Mutations in a minibinder against a DUF3052 domain-containing protein

The target is a DUF3052 domain-containing protein from Pseudomonadota, or possibly one domain of it: MNEKTVADKMFLRTAKSMLVLNGQVNPNVAAQMPAEIVKEGDGPFDVILMFCMHRKDLEHYFDIAKRKLGEKGSLWIAYLKQTASKATDINRDSINAYAKENGITGVAMISIDGDWSALRLKRIEI

The starting design is a 63-residue minibinder with three helices: MEVESEEDFVEYYVEYYSENYDLSEEELEEVEEWAYEVYEEIKEEDGEEDLEGAFRFFLSFVQ

A model of the two together, with the target as the first chain:
């Protein structure tokens, strides 16, 4: 089994700008993001990665991400797996349901490590 | 519902990446490996005895 970085799984080689939200809860994974594209500011961003442990995190950072995400951008929501020892009040299904209510839907999923996975989400076009 | 097996899930996962990214042959093989990882994670979270549960997440992508 080959190990790949999270950045490889996220196909970041085409991204020009990226925002990382709440990275302090998983500093090891946050540090793997390509520093040359990680930026601050109002956006729009090609990619936003937000780390969520609890429903409160999801709601708070989703509002920020929705405002700053580029029209064709990818939102990645990293969350704790249900099988992780620290499973919380959100999961893959509840995160996607929340996002869909707010105009952004899941389109893919990756495994980050033993404890974390991430959903890739895109704006719903109407 | 169209996803009834591991092979169907993996096919969907690879197709999604192929349609959204310009992938080399080696990259496609890597995406297949990632698809199997995700399939196993979904199965673990939803239980081996409930394969329908394992596909619920996938079906939400297709809806």
């Amino acid at each position: 089994m080959n190990e790949k970085t999270v950045a490889d799984k996220m196909f970041l080689r085409t991204a020009k700008s990226m925002l990382v939200l709440n990275g302090q809860v998983n500093p090891n994974v946050a540090a793997q993001m390509p520093a040359e594209i990680v930026k601050e500011g109002d956006g729009p961003f090609d990619v936003i990665l937000m780390f969520c442990m609890h429903r409160k995190d999801l709601e708070h950072y989703f509002d920020i991400a929705k405002r700053k995400l580029g029209e064709k951008g990818s939102l990645w929501i990293a969350y704790l797996k249900q099988t992780a020892s620290k499973a919380t009040d959100i999961n893959r299904d509840s995160i996607n349901a929340y996002a869909k209510e707010n105009g952004i839907t899941g389109v893919a999923m990756i495994s980050i490590d033993g404890d974390w996975s991430a959903l890739r989400l895109k704006r719903i076009e109407i | 519902m169209e996803v009834e097996s591991e092979e169907d899930f993996v096919e969907y996962y690879v197709e999604y990446y192929s349609e959204n990214y310009d992938l080399s042959e080696e990259e496609l093989e890597e995406v297949e490996e990632w698809a199997y990882e995700v399939y196993e994670e979904i199965k673990e979270e939803d239980g081996e005895e409930d394969l329908e549960g394992a596909f619920r997440f996938f079906l939400s992508f297709v809806q």

The site has a nonpolar middle, formed by target Phe11 on a loop and the strand from Gly106 to Ile110, bordered by basic residues including Lys9, Arg13, Lys81, Arg92, Arg120 and Lys122. Binder Tyr17, Tyr21, Leu23, Val31 and Trp34 gather around Phe11, binder Tyr13, Tyr16, Val38, Phe57 and Phe61 meet the strand, and acidic side chains on helix 2 reach the border. Every statement about binding comes from a prediction of the interface, so structures and outcomes alike are computed, not measured. Each variant mutates the running best, initially the starting design, and is compared with it.

The first variant combines p.Glu41Ser and p.Ile42Glu, and predicted affinity is essentially unchanged. Binder position 41 gives up a salt bridge to target Lys81 and a hydrogen bond to Ser117, keeping only its contact with Met109. The binder shifts, and its new Glu42 pairs with target Arg92. Gains may offset losses, and the starting design stays.

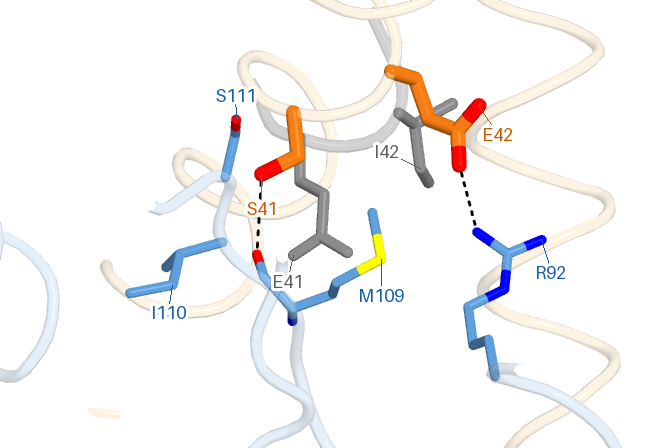
Mutations p.Glu41Ser and p.Ile42Glu, with old side chains gray, new ones orange, and target Arg92, Met109, Ile110 and Ser111 blue. Only one of the repeated predictions is pictured each time, with dashes for its possible hydrogen bonds; only those that persist from model to model count as bonds in the text.

With p.Asp46Pro and p.Phe61Leu, predicted affinity falls. In the running best, binder Asp46 pairs with target Arg92, and binder Phe61 covers target Gly106 to Ala108. The variant cannot be placed reliably, so the cause is uncertain, although proline removes a charge and could distort helix 2.

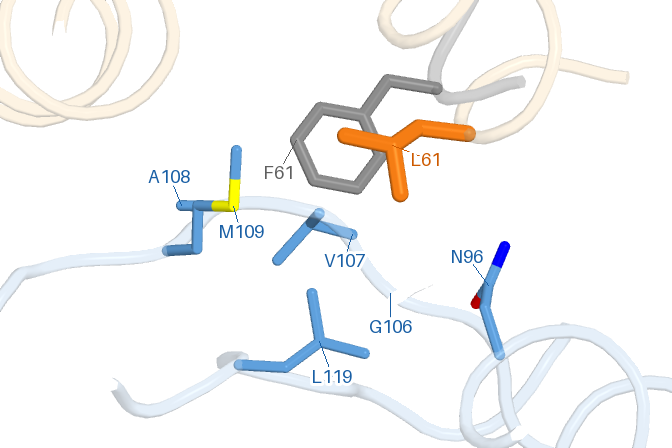
Mutation p.Phe61Leu beside target Gly106, Val107 and Ala108.

The pair p.Glu41Asp and p.Glu45Asn gives a poorer predicted binder. The original glutamates reach target Lys81 and Arg92, respectively. Aspartate is shorter and asparagine is neutral, so both salt bridges could suffer, but there is no trustworthy model of the complex to check.

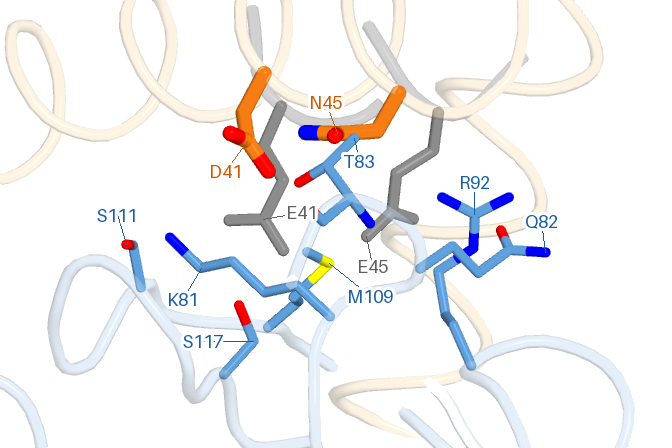
Mutations p.Glu41Asp and p.Glu45Asn, overlaid on the earlier pose near target Lys81, Gln82 and Arg92.

Predicted affinity falls with p.Glu30Leu and p.Ile42Tyr. Leucine cannot keep the salt bridge from binder Glu30 to target Lys4, and tyrosine adds bulk where isoleucine only grazes target Arg92 and Met109. How this variant docks is unresolved, and either mutation could be responsible.

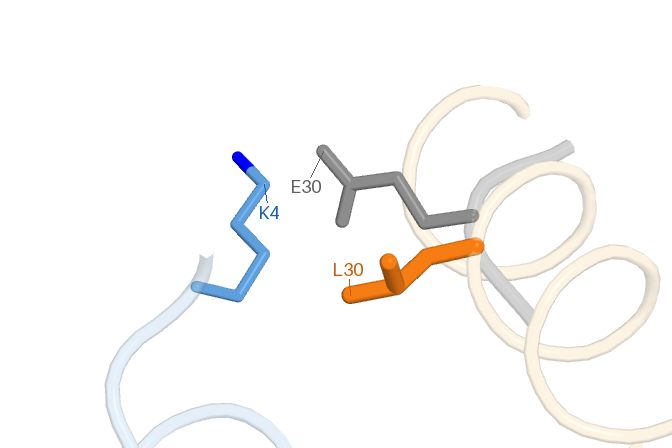
Mutation p.Glu30Leu, overlaid on the earlier pose beside target Lys4.

Combining p.Tyr16Leu and p.Phe61Val gives a better predicted binder, which becomes the running best. Binder Tyr16 lies against target Val107 and Ala108 and hydrogen bonds to Arg120, whereas leucine merely brushes Phe11. At binder position 61, valine retains contact with target Val107. Meanwhile binder Tyr17 and Tyr21 gain hydrogen bonds to the backbone of target Lys9 and Phe11, respectively. The smaller side chains may let their neighbours settle more favorably.

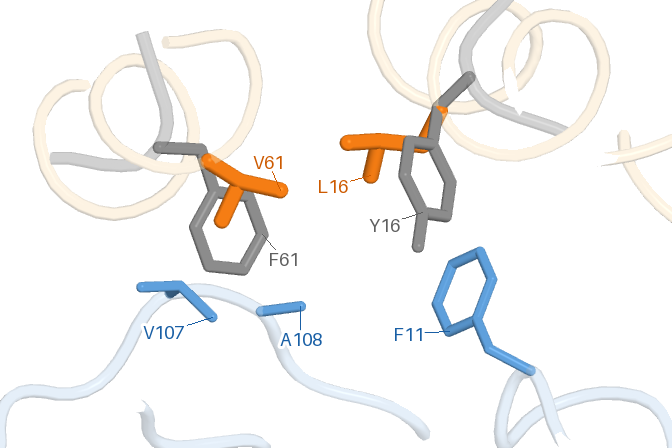
Mutations p.Phe61Val and p.Tyr16Leu with target Phe11, Val107 and Ala108.

With p.Asn20Asp, p.Glu52Ser, p.Phe55Asn and p.Leu59Arg, predicted affinity rises, and all four are carried forward. Binder Asn20 has no stable partner, but aspartate forms salt bridges with target Arg120 and Lys122. The other three positions, on helix 3, make no lasting target contact before or after. Matching an acid to that basic pair is the likeliest explanation, though it is not tested alone and hydrogen bonds elsewhere also change.

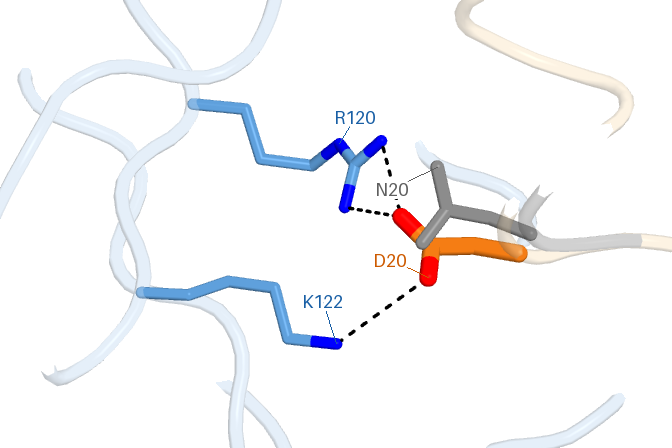
Mutation p.Asn20Asp beside target Arg120 and Lys122.

The variant carrying p.Asp22Gly and p.Ser60Arg is a poorer predicted binder. Hydrogen bonds from the binder backbone disappear at both sites: from position 22 to target Arg13, and from position 60 to target Asn96 and Lys100. The arginine's new salt bridge to target Asp93 apparently does not compensate. Side chains can influence backbone contacts indirectly, and glycine may loosen the binder's loop.

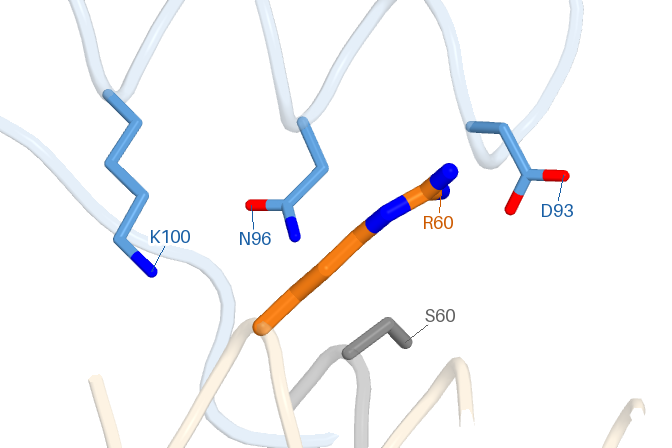
Mutation p.Ser60Arg near target Asp93, Asn96 and Lys100.

Together, p.Leu16Glu, p.Tyr17Arg, p.Tyr21Phe and p.Glu27Asn make predicted affinity fall sharply. Binder Tyr17, Tyr21 and Glu27 all touch target Phe11 in the running best, and the glutamate also pairs with target Arg13. No dependable arrangement emerges for the variant. Placing charges beside a nonpolar patch while removing a salt bridge is a plausible cause.

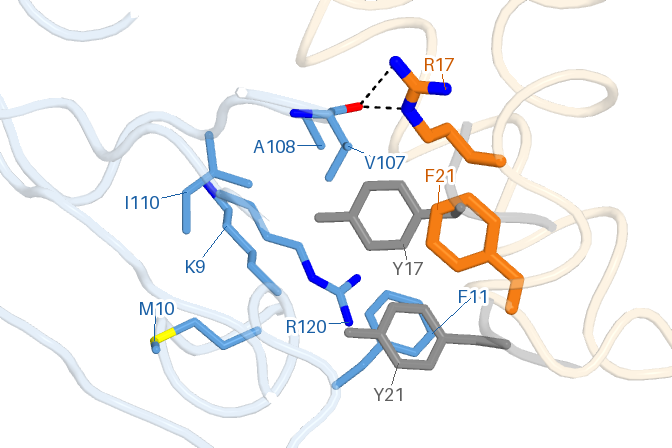
Mutations p.Tyr21Phe and p.Tyr17Arg near target Lys9, Phe11 and Arg120.

The mutations p.Tyr13Phe and p.Glu27Gln yield a poorer predicted binder. Without its hydroxyl, binder residue 13 cannot hydrogen bond to the backbone of target Met109. Without its charge, binder residue 27 loses the salt bridge to target Arg13, and it now scarcely reaches Phe11. Both mutations roughly preserve shape, which suggests that the polar chemistry matters at one or both sites.

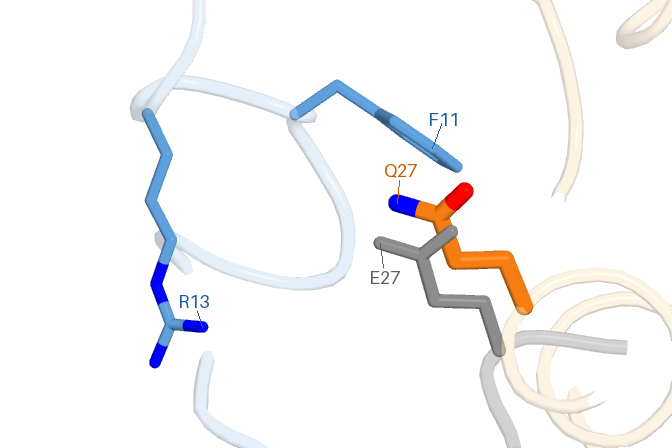
Mutation p.Glu27Gln beside target Phe11 and Arg13.

Predicted affinity falls with p.Tyr21Phe, p.Glu30Thr, p.Val38Ala and p.Val61Tyr. Binder Phe21 still meets target Phe11, and binder position 30 has no steady partner either way. The new Tyr61 reaches further than valine, adding hydrogen bonds to target Arg92, Asp93 and Thr105. Binder Ala38, however, loses most of valine's packing against target Met109 and Ile110. That loss may outweigh the added polar contacts, which must compete with water.

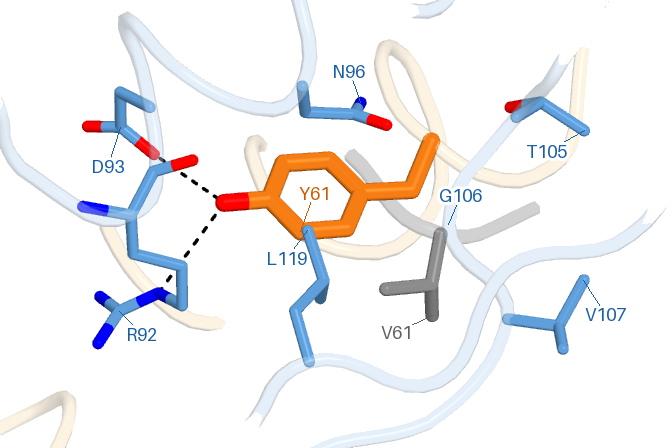
Mutation p.Val61Tyr among target Arg92, Asp93, Asn96, Thr105 and Gly106.

Introducing p.Glu2Val and p.Ser18Ala produces a better predicted binder and a new running best. Neither position engages the target before or after, although binder Leu16 now rests against target Ala108. Alanine may stabilize helix 1, but the contacts offer little explanation.

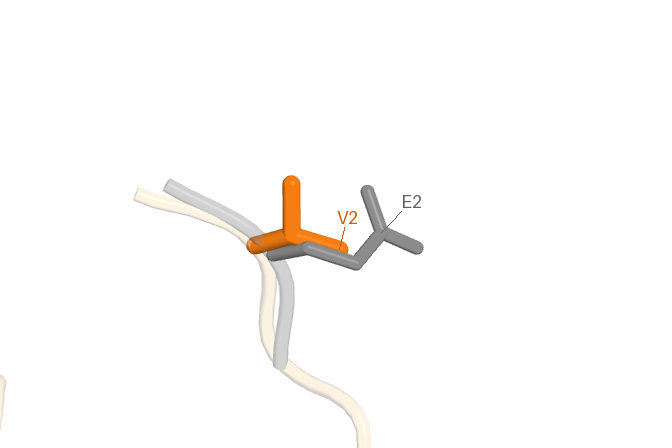
Mutation p.Glu2Val, with no target residue close enough to draw.

The set p.Tyr21Val, p.Asp22Tyr, p.Glu27Arg and p.Glu37Lys gives a far poorer predicted binder. Binder Glu27 and Glu37 normally pair with target Arg13 and Lys9, so reversing their charges probably turns attraction into repulsion. The variant also removes an aromatic neighbour of target Phe11 and alters the loop residue whose backbone binds Arg13. Its own contacts cannot be modelled with confidence.

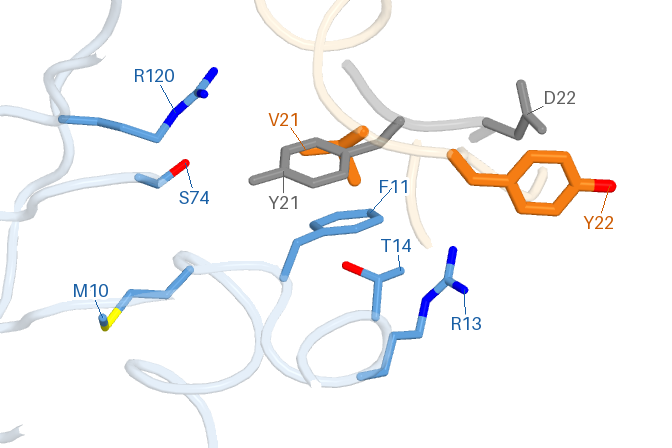
Mutations p.Tyr21Val and p.Asp22Tyr, overlaid on the earlier pose near target Phe11, Arg13 and Thr14.

With p.Ser5Thr and p.Glu49Thr, predicted affinity falls. Both positions lie in binder loops without persistent target contacts. Elsewhere, binder Leu16 leaves target Ala108 while binder Arg56 gains a salt bridge to target Asp93, indirect changes that do not clearly explain the result.

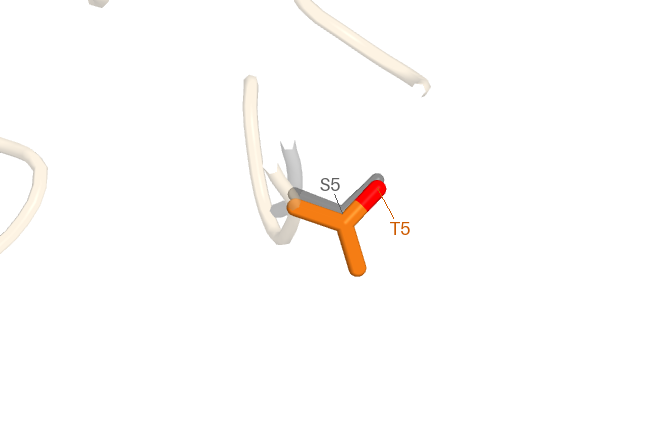
Mutation p.Ser5Thr, with no target residue within drawing range.

Pairing p.Tyr12Phe with p.Tyr36Arg makes a poorer predicted binder. Neither the old nor the new side chains hold on to the target. Binder Leu16 again loses target Ala108, while other packing appears. An effect on the binder's own helices is possible, but the cause remains open.

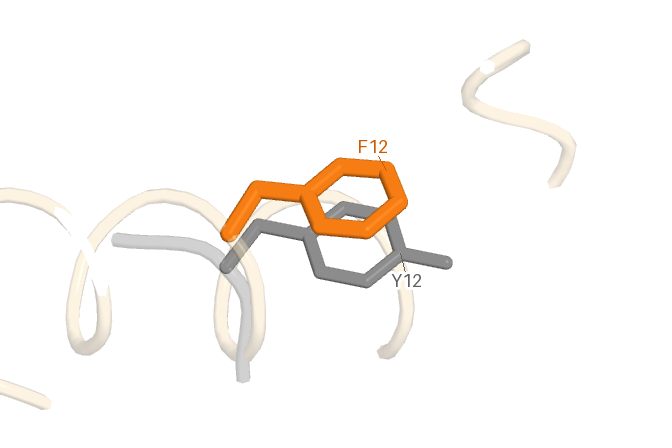
Mutation p.Tyr12Phe, with no target residue near enough to show.

Predicted affinity rises with p.Glu30Asn and p.Glu33Ala, and both join the running best. Neither of these helix 2 glutamates has a steady target partner at this stage. Binder Asn30 now lies against target Lys4, while binder Ala33 stays free. The new contact or the removal of unpaired charges could help, and the variant does not separate the two.

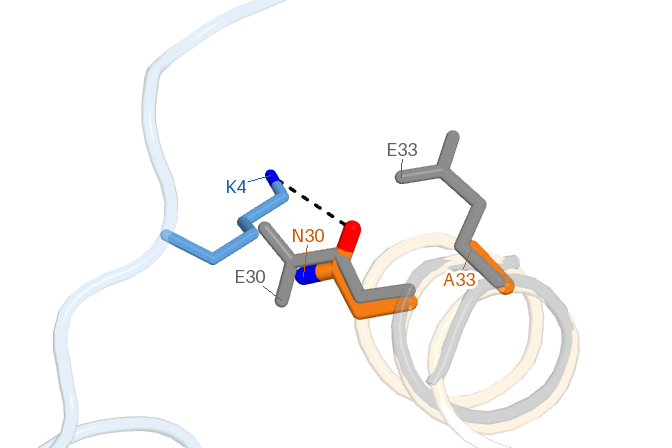
Mutations p.Glu30Asn and p.Glu33Ala with target Lys4.

The variant with p.Leu28Arg and p.Tyr36Arg is a poorer predicted binder. Both helix 2 positions remain out of steady contact with the target, and binder Leu16 slips off target Ala108. Replacing largely nonpolar side chains with arginine may disturb the binder's own packing. Both variants containing p.Tyr36Arg lose predicted affinity, though neither isolates it.

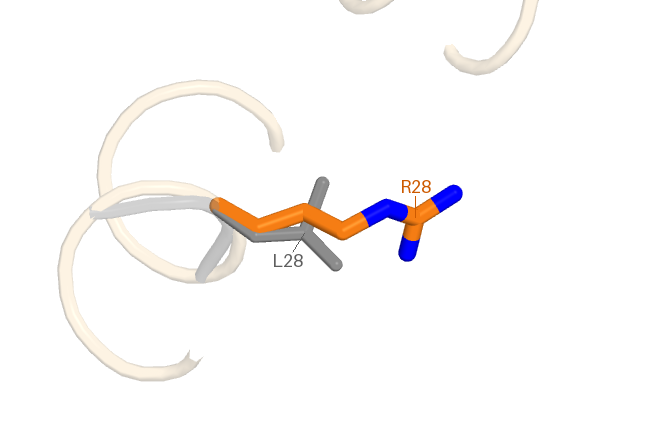
Mutation p.Leu28Arg, with no target residue close enough to appear.

After p.Asp22Glu and p.Val61Glu, predicted affinity falls steeply. Binder residue 22 keeps its backbone hydrogen bond to target Arg13, but binder Glu61 abandons valine's contacts with target Gly106 and Val107. Neighbouring binder Ser60 also loses its bond to target Asn96. This points to position 61, where a carboxylate is probably ill suited to the nonpolar strand surface.

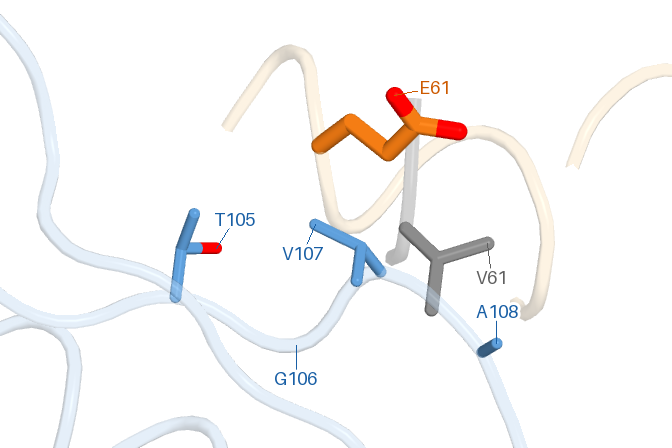
Mutation p.Val61Glu beside target Thr105, Gly106, Val107 and Ala108.

Combining p.Glu37Trp and p.Ser60Asn gives a much poorer predicted binder. Tryptophan cannot reproduce the salt bridge from binder Glu37 to target Lys9, and asparagine might disturb the backbone bonds from binder position 60 to target Asn96 and Lys100. With the docking uncertain, both remain inferences.

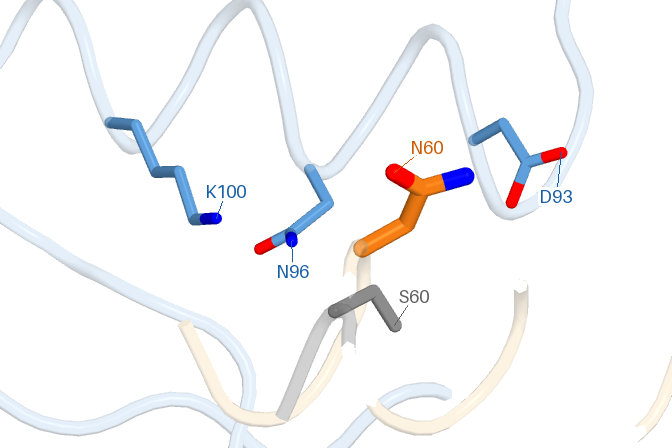
Mutation p.Ser60Asn near target Asp93, Asn96 and Lys100.

The overall best carries p.Glu2Val, p.Tyr16Leu, p.Ser18Ala, p.Asn20Asp, p.Glu30Asn, p.Glu33Ala, p.Glu52Ser, p.Phe55Asn, p.Leu59Arg and p.Phe61Val. It is a far better predicted binder than the start, with a confidently modelled interface: MVVESEEDFVEYYVELYAEDYDLSEEELENVEAWAYEVYEEIKEEDGEEDLSGANRFFRSVVQ

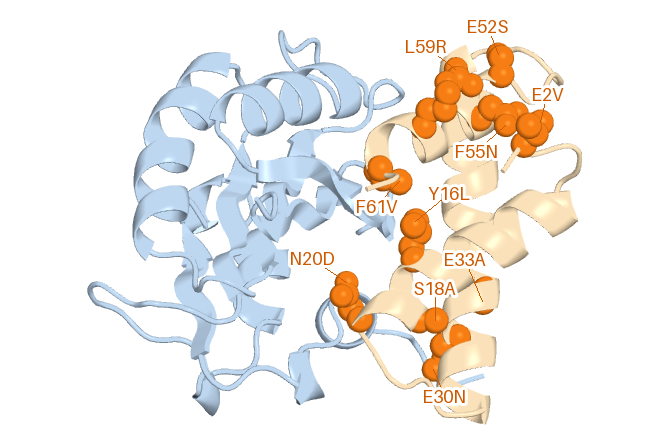
The whole final complex, with the target pale blue, the binder pale orange and side chains that differ from the start as orange spheres.

Against this target, the predictions favor a nonpolar centre bordered by well-placed acids. Binder Tyr17, Tyr21, Leu23, Val31 and Trp34 supply aromatic and aliphatic surfaces around target Phe11. Binder Leu16, Val38, Phe57 and Val61 cover the target strand from Gly106 to Ile110, with leucine and valine at 16 and 61 jointly preferred to the original aromatics. Around them, binder Asp20 pairs with target Arg120 and Lys122, and binder Glu27, Glu37, Glu41 and Glu45 pair with target Arg13, Lys9, Lys81 and Arg92, respectively. The hydroxyls of binder Tyr13 and Tyr17 bind the target backbone, while the binder backbone at 22 and 60 adds hydrogen bonds.

The predictions disfavor removing or reversing the charges at binder positions 27 and 37, putting charges at 16, 17 or 61, shrinking Val38, and replacing Ser60 with arginine or asparagine. Glu41 appears more negotiable, at least when an acid is added at 42. Extra contacts do not guarantee higher predicted affinity, and mutations outside the interface can move it either way. Because every variant changes several residues, these preferences are firmer as an overall pattern than at any single position.